Substitutions in an antibody Fv against a plant epimerase/dehydratase domain

The target is an NAD-dependent epimerase/dehydratase domain-containing protein from Mesangiospermae.

Target sequence: MSKVCVTGAAGYIASWLVKKLLERGCTVHGTLRNLGDEKKAGLLRGLPGAAERLVLFEADIYDAASFEPAIQGCEFVFLVATPLQHNSGSSKVTTH

Starting Fv, numbered sequentially along each chain: VH: QVQLVQSGAEVKKPGASVKVSCKASGYTITEATINWVRQAPGQGLEWMGWIIPFSGYTNYAQKVQGRVTMTADTSTSTAYMDLRSLRSDDTAVYYCARDDPFDDGDSYLYIAVWGQGTTVTVSS VL: DIVMTQTPLSLSVTPGQPASISCKSSQSIVTSNGKTRLYWYLQKPGQPPQLLIYEVSNRASGVPDRFSGSGSGTDFTLKISRVEAEDVGIYYCMQLYKGTSTFGQGTKVEIK

The two are predicted to dock like this:
């Protein structure tokens, strides 16, 4: 029921989170740095429930604005395996 | 000490099937894609396909599409390649090989860690 | 399928001399975001292949800096600045484009 964004969705921890969220019936917005990477996209698109409820977006963790399309309409944003944060203060980050 | 250890040599007749195993150790098999690559005697390398053990997703080379099934058993950390309707030109050394583990970046090593190879001989 | 053509197919090199191997793809392998998934492997006698170069020009871990890769679009090159005895074997380029891979036919490098 919930719509959730997971950043860096092809990462080891993040991909397990996507899998669990899909199992619970959530709609998931996952971000990848490169949508054209068929192995990373396949990691996620092959999951049960993904055809119906997973949407993948291209986003770069070093460009906060690139995440806006993925975040739209989401109740939660999970930042998994976050690199060093840029200290500009312009980025909204939720860390678990 | 990531290792891929493959099953032993096989001798088959035309029309039979062969199932080669690839046991992964030193990492969790769901972290990375497993590729299968073969090499006929005196010939170059031929990519056959890959499986993503985490999701079960596969992609096969056109030449073997319809005759190959790649699977993984995460509980035993073992990938399998099953090649059916064998022909004499399937005689080769078959390698499993692991990509670098998945992450959220965009620069990766592909087909980085190789098994020792399994010789499959198809003869009448 | 994308055909990868290597030249030369065989190369005999005096120790300490440079070597250069060409790999050409039958079509562009550059993705829409500008990445080029072109790889080089070495298969030493009696061994499985090992990765040397990933994504055109990056050396894999443990690969000496005498190995370098370059190229773009359809034309790629592996160079060895000074060939050593341990460099003997068959060199393969490989592409990954839209989820599938093909290898070049291989270049055998020998010491004379």
């Amino acid at each position: 029921m919930s719509k959730v964004c997971v950043t860096g969705a092809a990462g080891y921890i993040a991909s397990w989170l996507v899998k669990k969220l899909l199992e619970r019936g959530c709609t998931v917005h996952g971000t990848l740095r490169n949508l054209g990477d068929e192995k990373k996209a396949g990691l996620l698109r092959g999951l049960p429930g993904a055809a119906e409820r997973l949407v993948l977006f291209e986003a770069d963790i070093y460009d906060a604005a690139s995440f806006e399309p993925a975040i739209q309409g989401c109740e939660f944003v999970f930042l998994v395996a976050t690199p060093l944060q840029h200290n500009s203060g312009s980025s909204k980050v939720t860390t678990h | 000490q990531v290792q891929l250890v493959q099953s032993g040599a096989e001798v088959k007749k035309p029309g039979a099937s062969v199932k080669v195993s690839c046991k992964a150790s030193g990492y969790t098999i769901t972290e990375a894609t497993i590729n299968w690559v073969r090499q006929a005697p005196g010939q170059g390398l031929e990519w056959m396909g890959w499986i993503i053990p985490f999701s079960g997703y596969t992609n096969y080379a056109q030449k073997v599409q319809g005759r190959v099934t790649m699977t993984a058993d995460t509980s035993t950390s073992t990938a399998y390649m099953d090649l059916r309707s064998l022909r004499s030109d399937d005689t080769a050394v078959y390698y499993c090989a692991r990509d670098d583990p998945f992450d959220d970046g965009d620069s990766y090593l592909y087909i980085a860690v190789w098994g020792q190879g399994t010789t499959v001989t198809v003869s009448s | 399928d994308i055909v990868m053509t290597q030249t030369p197919l065989s190369l005999s090199v005096t120790p300490g001399q440079p070597a250069s191997i060409s790999c050409k793809s039958s079509q562009s392998i550059v993705t829409s975001n500008g990445k080029t998934r072109l790889y080089w492997y070495l298969q030493k006698p009696g061994q499985p292949p090992q990765l040397l170069i990933y994504e055109v020009s990056n050396r894999a871990s443990g690969v000496p800096d005498r190995f370098s890769g370059s190229g773009s679009g359809t034309d790629f090159t592996l160079k060895i600045s000074r060939v050593e005895a341990e460099d003997v074997g068959i060199y393969y380029c490989m592409q990954l484009y839209k989820g599938t891979s093909t290898f070049g036919q291989g270049t055998k490098v020998e010491i004379k």

Every structure and binding outcome here is computed, and none has been measured.

Step 1. Modeling suggests that, with heavy Glu31Gln, heavy Ile52Val and light Ser32Arg, the binder gains affinity, and this design becomes the current lead. Light Ser32 makes no steady contact, whereas the long, positive arginine forms a salt bridge with target Glu58. Heavy Gln31 still rests on target Tyr12, and the shorter heavy Val52 keeps target Leu43 but releases Lys39 and Gly42. The new bridge may explain the gain, although another, from light Arg37 to target Asp37, is lost.

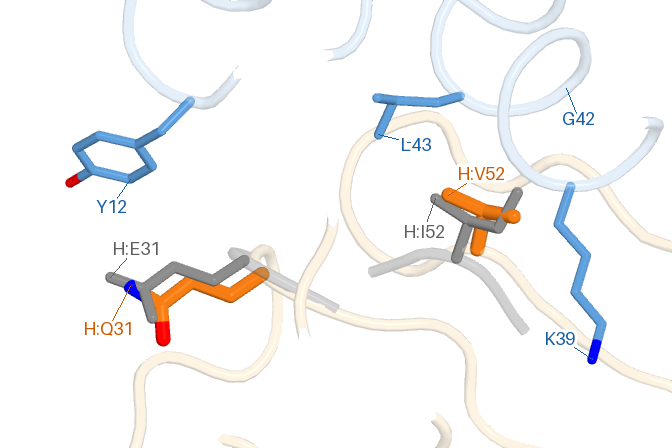
Heavy Ile52Val and Glu31Gln with target Tyr12, Lys39, Gly42 and Leu43; old side chains are gray, new ones orange and target residues blue. Dashes in these pictures mark polar contacts in a single prediction; only those that persist from model to model count as bonds in the text.

Step 2. The bottom line on heavy Gln31Glu and Thr33Ala is improved predicted binding, and both are carried forward. Heavy position 31 stays against target Tyr12, while alanine meets target Lys39 as threonine did. Light Arg37 regains its bridge to target Asp37. The smaller side chain may leave more room for the lysine.

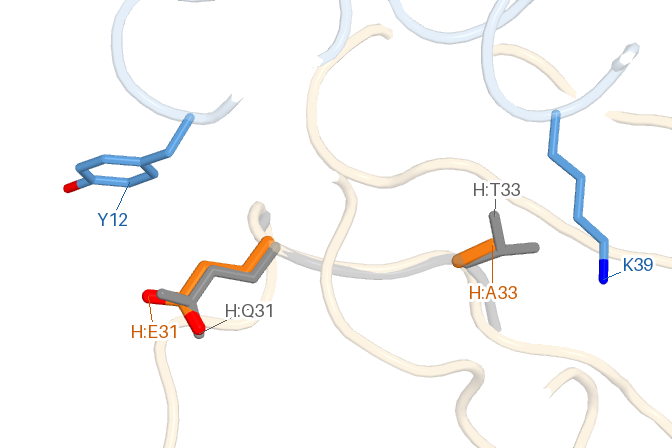
Heavy Gln31Glu and Thr33Ala with target Tyr12 and Lys39.

Step 3. Together, heavy Tyr57Asn, heavy Asp103Gln and light Thr31Tyr sharply reduce predicted affinity, so the lead stands. Heavy Asn57 still touches target Gly42, and light Tyr31 makes fuller contact with target Asn34. Heavy Gln103 keeps its backbone hydrogen bond to target Lys40 but, being neutral, cannot keep the salt bridge. That loss is a plausible cause, though it is not tested alone.

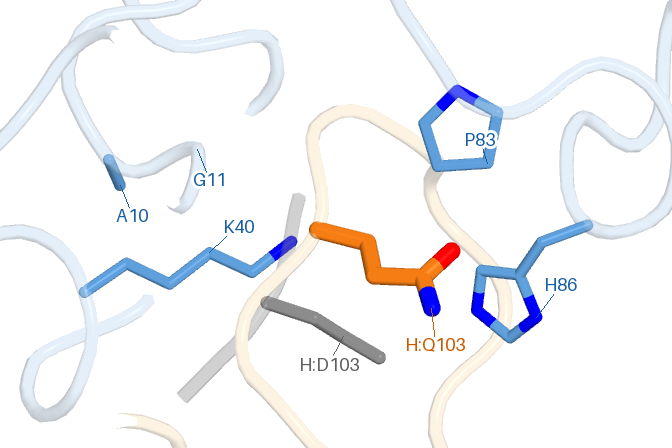
Heavy Asp103Gln with target Ala10, Gly11, Lys40, Pro83 and His86.

Step 4. It seems that heavy Tyr57Leu with light Arg32Tyr and Asn33Tyr is highly unfavorable to modeled binding, and the set is dropped. Light Tyr32 replaces the salt bridge to target Glu58 with hydrogen bonds to that residue and the Gly36 backbone. Heavy Leu57 and light Tyr33 keep their partners, target Gly42 and Asn34, but the pose shifts. Neutral hydrogen bonds may be a poor exchange for the charge pair.

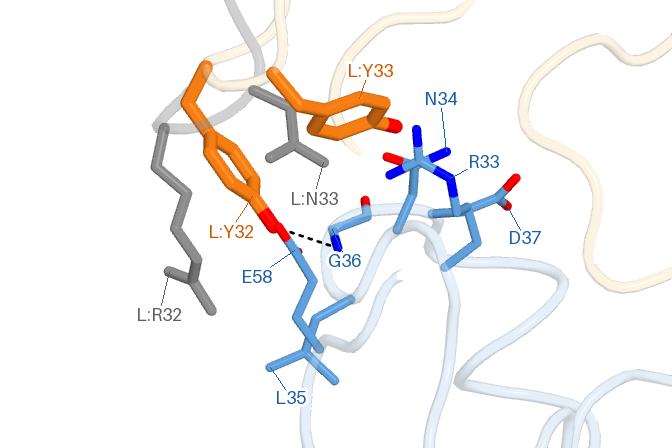
Light Arg32Tyr and Asn33Tyr with target Arg33 through Asp37 and Glu58.

Step 5. Combining heavy Gly105Ala, heavy Asp106Tyr and light Gly99Glu seems to hurt predicted binding badly, and none is kept. Heavy position 105 loses its backbone hydrogen bond to target Lys40, perhaps because the loop needs glycine's flexibility, and heavy Tyr106 only grazes the target. Light Glu99 puts a negative charge beside target Glu38, where repulsion is expected. The binder moves, and heavy Asp103 loses its salt bridge.

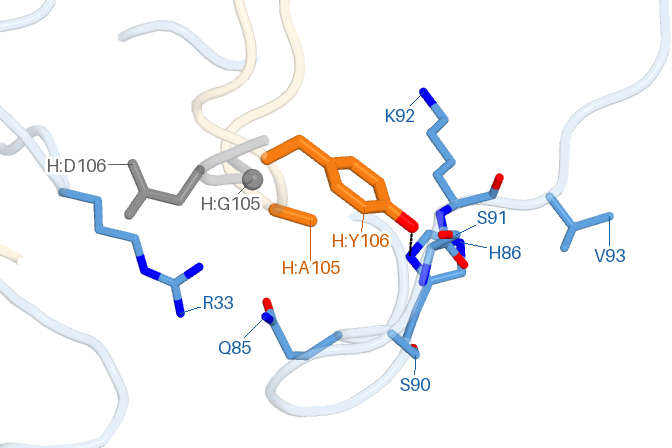
Heavy Asp106Tyr and Gly105Ala with target Arg33, His86 and Ser90, the old binder laid onto the new pose.

Step 6. With heavy Glu31Gln, the binder's predicted hold is essentially unchanged, and the lead keeps glutamate. Either side chain lies against target Tyr12, so charge appears unimportant here. By inference, the gain in step 2 belongs to heavy Thr33Ala. The bridge from light Arg37 to target Asp37 disappears at no evident cost.

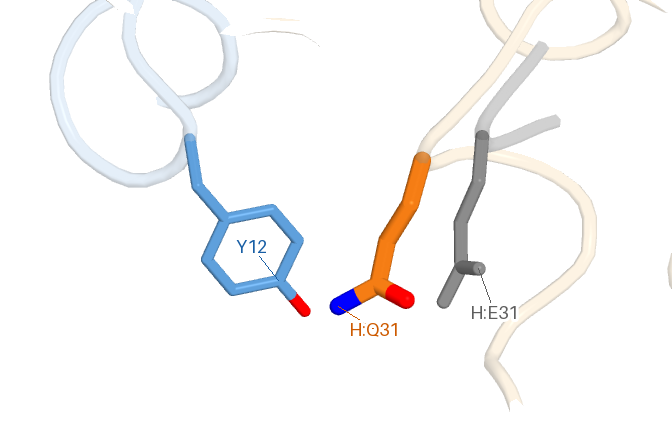
Heavy Glu31Gln with target Tyr12.

Step 7. Modeling suggests that, with heavy Val52Ala, heavy Tyr57Phe and light Asn33Asp, the binder loses affinity, so the lead is retained. Heavy Ala52 still reaches target Leu43, heavy Phe57 adds target Gly46 to its Gly42 contact, and light Asp33 hydrogen-bonds to target Asn34. However, heavy Ser55 loses its contact with target Leu43 and its bond to the Gly42 backbone, suggesting a looser fit against this helix.

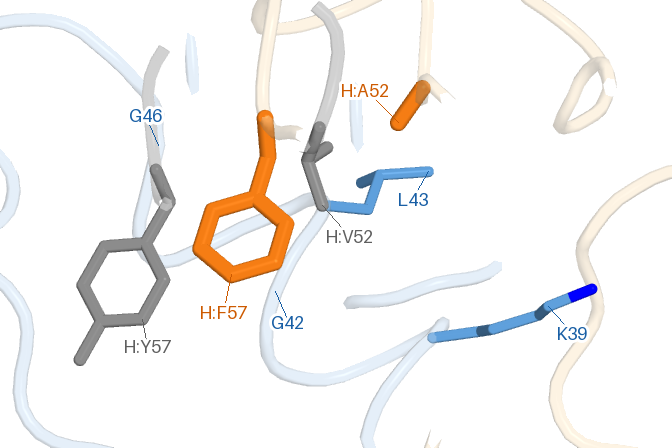
Heavy Tyr57Phe and Val52Ala with target Lys39, Gly42, Leu43 and Gly46.

Step 8. The verdict on heavy Val52Lys, Tyr57Phe and Asp103Ala is far poorer predicted binding, and all are discarded. The variant cannot be placed reliably, so its contacts are unknown. Chemically, lysine brings a charge to a position that faced hydrophobic target Leu43, and alanine removes the acid paired with target Lys40.

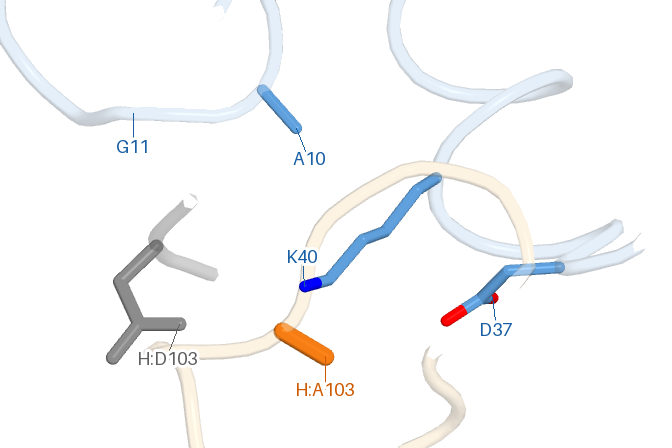
Heavy Asp103Ala with target Ala10, Gly11, Asp37 and Lys40, the variant laid onto the earlier design's pose.

Step 9. The light Thr31Ser substitution is about neutral for predicted affinity and is not adopted. Both small hydroxyl side chains merely brush target Asn34. The pose shifts and heavy Asp106 gains a salt bridge to target Arg33, showing that an added charge pair need not bring a benefit.

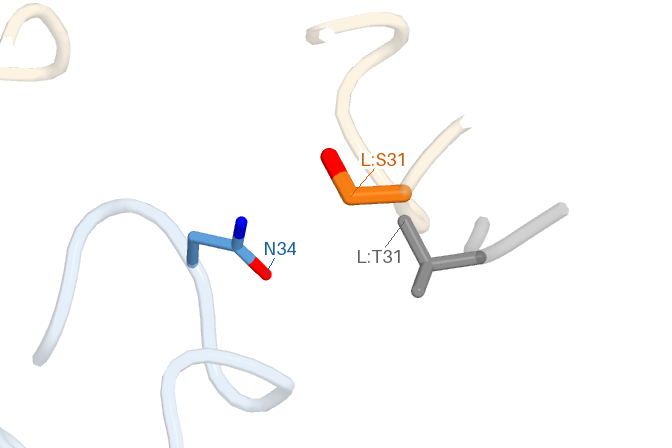
Light Thr31Ser with target Asn34.

Step 10. It seems that heavy Phe54Tyr and light Arg32Trp, placed in the current lead, are strongly unfavorable to computed binding, and neither is kept. Heavy Phe54 nestles among target Ser15, Trp16, Lys19, Leu43 and Leu47. Tyrosine keeps most of this packing and hydrogen-bonds to the backbone of target Ser15 and Trp16. Light Trp32 bonds to target Asn34 but forfeits the Glu58 salt bridge. Either that loss or a hydroxyl in a largely hydrophobic site could be responsible.

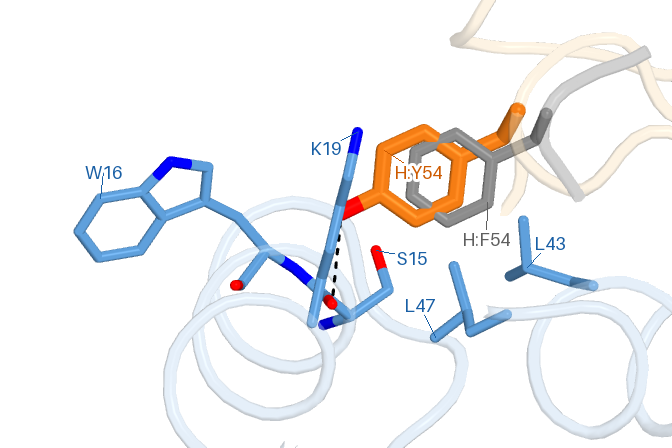
Heavy Phe54Tyr with target Ser15, Trp16, Lys19, Leu43 and Leu47.

Step 11. Combining heavy Glu31Gln with light Leu96Glu and Thr100Arg seems to help predicted binding, giving a new lead. Heavy Gln31 stays on target Tyr12 and was neutral in step 6, which points to the light-chain pair. Light Leu96 only skimmed target Lys39, and an acid there might attract the lysine. Yet neither new light residue makes steady contact, so the contacts leave the gain unexplained.

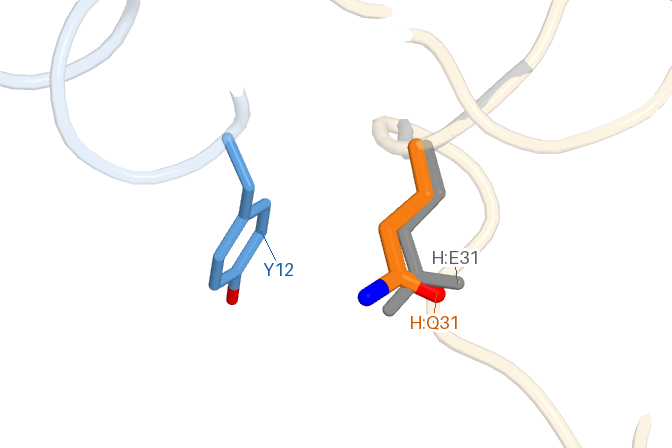
Heavy Glu31Gln with target Tyr12.

Step 12. With heavy Phe54Tyr, heavy Ser55Asp and light Arg32Ile, the predicted hold loosens greatly, and the lead stays. No trustworthy pose emerges. In the lead, heavy Ser55 hydrogen-bonds to the backbone of target Gly42 and Leu43, whose carbonyls would suit a hydroxyl better than a carboxylate. Isoleucine cannot bridge to target Glu58, and heavy position 54 again carries an added hydroxyl, so blame cannot be apportioned.

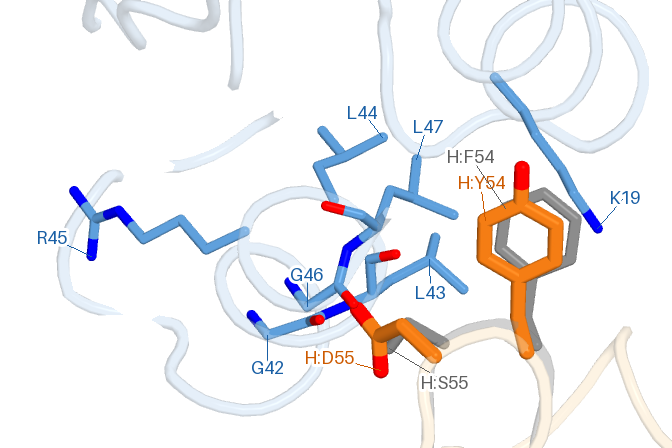
Heavy Phe54Tyr and Ser55Asp with target Lys19 and Gly42 through Leu47, the variant laid onto the earlier design's pose.

Step 13. Modeling suggests that heavy Tyr57Phe and Phe102Trp cost the binder much of its affinity, and they are set aside. Heavy Phe57 stays on target Gly42, and heavy Trp102 meets target Lys39, Lys40 and Leu43 as phenylalanine did. But the pose shifts, separating heavy Asp103 from its salt bridge and heavy Asp104 from target Gly8. The larger ring may displace its loop.

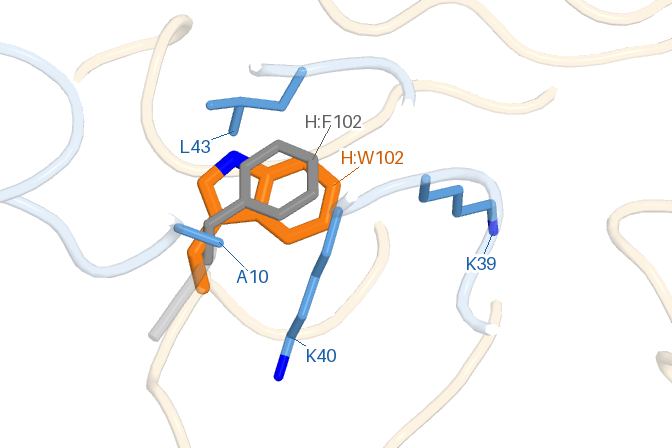
Heavy Phe102Trp with target Ala10, Lys39, Lys40 and Leu43.

Step 14. The bottom line on heavy Trp50Phe, heavy Asp99Pro and light Lys98Arg is much poorer predicted binding, leaving the lead in place. Heavy Phe50 keeps target Lys39 but loses Glu38, and light Arg98 remains peripheral. Proline abolishes the salt bridge from heavy position 99 to target Lys39 and may also constrain the loop. In the altered pose, heavy Phe102 leaves target Lys39 and Leu43.

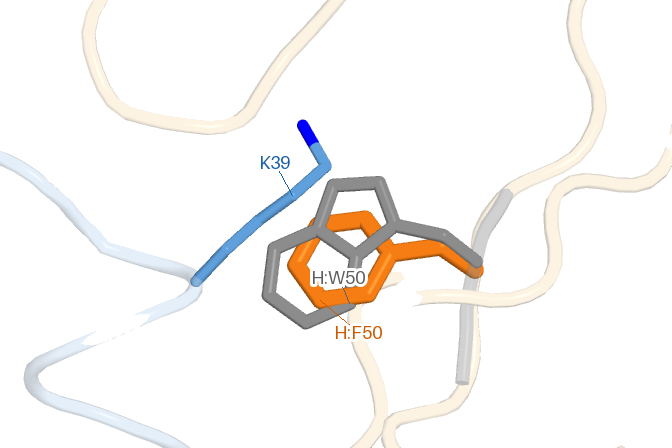
Heavy Trp50Phe with target Lys39, the old binder laid onto the new pose.

Step 15. The heavy Phe102Tyr substitution reduces predicted affinity and is not kept. Tyrosine retains target Leu43 but no longer lies against Lys39 and Lys40. Taken with step 13, this suggests that the site is sized for a plain phenyl ring.

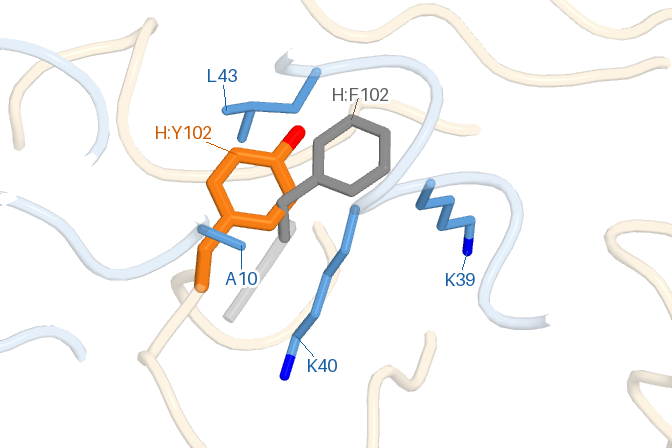
Heavy Phe102Tyr with target Ala10, Lys39, Lys40 and Leu43.

Step 16. It seems that light Ile29Tyr is favorable to modeled binding, and it joins the lead. Neither side chain steadily touches the target, so the effect is presumably indirect. The pose shifts, the heavy Ser107 backbone bonds to target Lys40, and heavy Tyr108 bonds to target Asn34 and rests on Asp37. These gains may outweigh the lost links from light Asn33 and Arg37 to target Asn34 and Asp37.

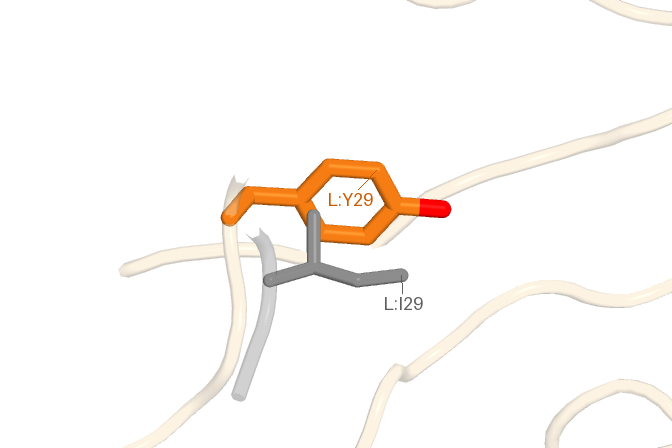
Light Ile29Tyr, with no target residue close enough to be drawn.

Step 17. The heavy Asp104His change seems to hurt predicted binding severely, so aspartate stays. Histidine gives up the contact with target Gly8 and only grazes Lys40. Heavy Asp103 and Ser107 also lose their bonds to target Lys40, suggesting that the small acid helps shape the loop around this lysine.

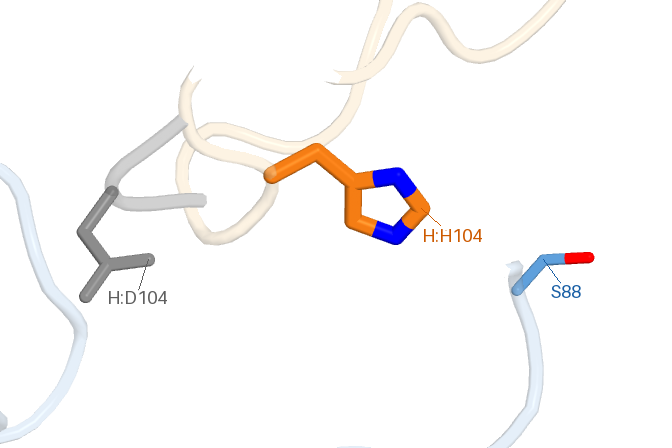
Heavy Asp104His with target Ser88, the old binder laid onto the new pose.

Step 18. With heavy Ser55Asn, the predicted hold loosens, and serine is retained. Asparagine preserves the hydrogen bonds to the backbone of target Gly42 and Leu43 but no longer packs against Leu43. The larger amide probably fits the helix less closely.

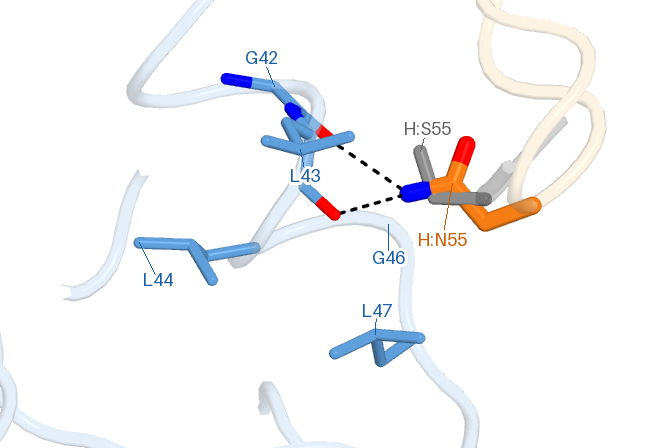
Heavy Ser55Asn with target Gly42, Leu43, Leu44, Gly46 and Leu47.

The best design overall is the lead from step 16, which has a confidently modeled interface and is predicted to bind far better than the start. It carries heavy Glu31Gln, Thr33Ala and Ile52Val, and light Ile29Tyr, Ser32Arg, Leu96Glu and Thr100Arg.

Final sequence: VH: QVQLVQSGAEVKKPGASVKVSCKASGYTITQAAINWVRQAPGQGLEWMGWIVPFSGYTNYAQKVQGRVTMTADTSTSTAYMDLRSLRSDDTAVYYCARDDPFDDGDSYLYIAVWGQGTTVTVSS VL: DIVMTQTPLSLSVTPGQPASISCKSSQSYVTRNGKTRLYWYLQKPGQPPQLLIYEVSNRASGVPDRFSGSGSGTDFTLKISRVEAEDVGIYYCMQEYKGRSTFGQGTKVEIK

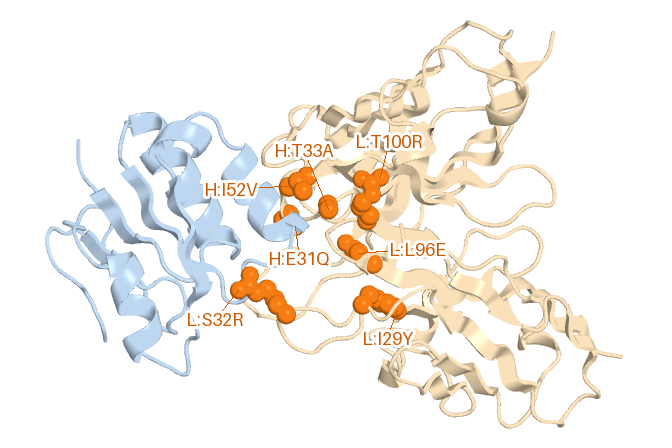
The final complex, with the target pale blue, the binder pale orange and side chains that differ from the start as orange spheres.

The predictions favor a binder that surrounds target Lys39 and Lys40 with acids and backbone hydrogen bonds. In the final model, heavy Asp99 and light Glu96 pair with target Lys39, beside heavy Trp50 and the small heavy Ala33. Heavy Asp103 pairs with target Lys40, supported by a loop containing Asp104 and Gly105. Target Glu58 appears to want a positive partner, supplied by light Arg32.

Around target Leu43, the predictions favor phenylalanine at heavy 54 and 102, valine at heavy 52 and serine at heavy 55, with tyrosine kept at heavy 57. Light Tyr29 helps without direct contact, while heavy 31 accepts glutamate or glutamine. Substitutions tested alone argue against tyrosine at heavy 102, histidine at heavy 104 and asparagine at heavy 55. Combined substitutions argue, less decisively, against removing the charges that face target Lys39, Lys40 and Glu58, or placing an acid beside target Glu38.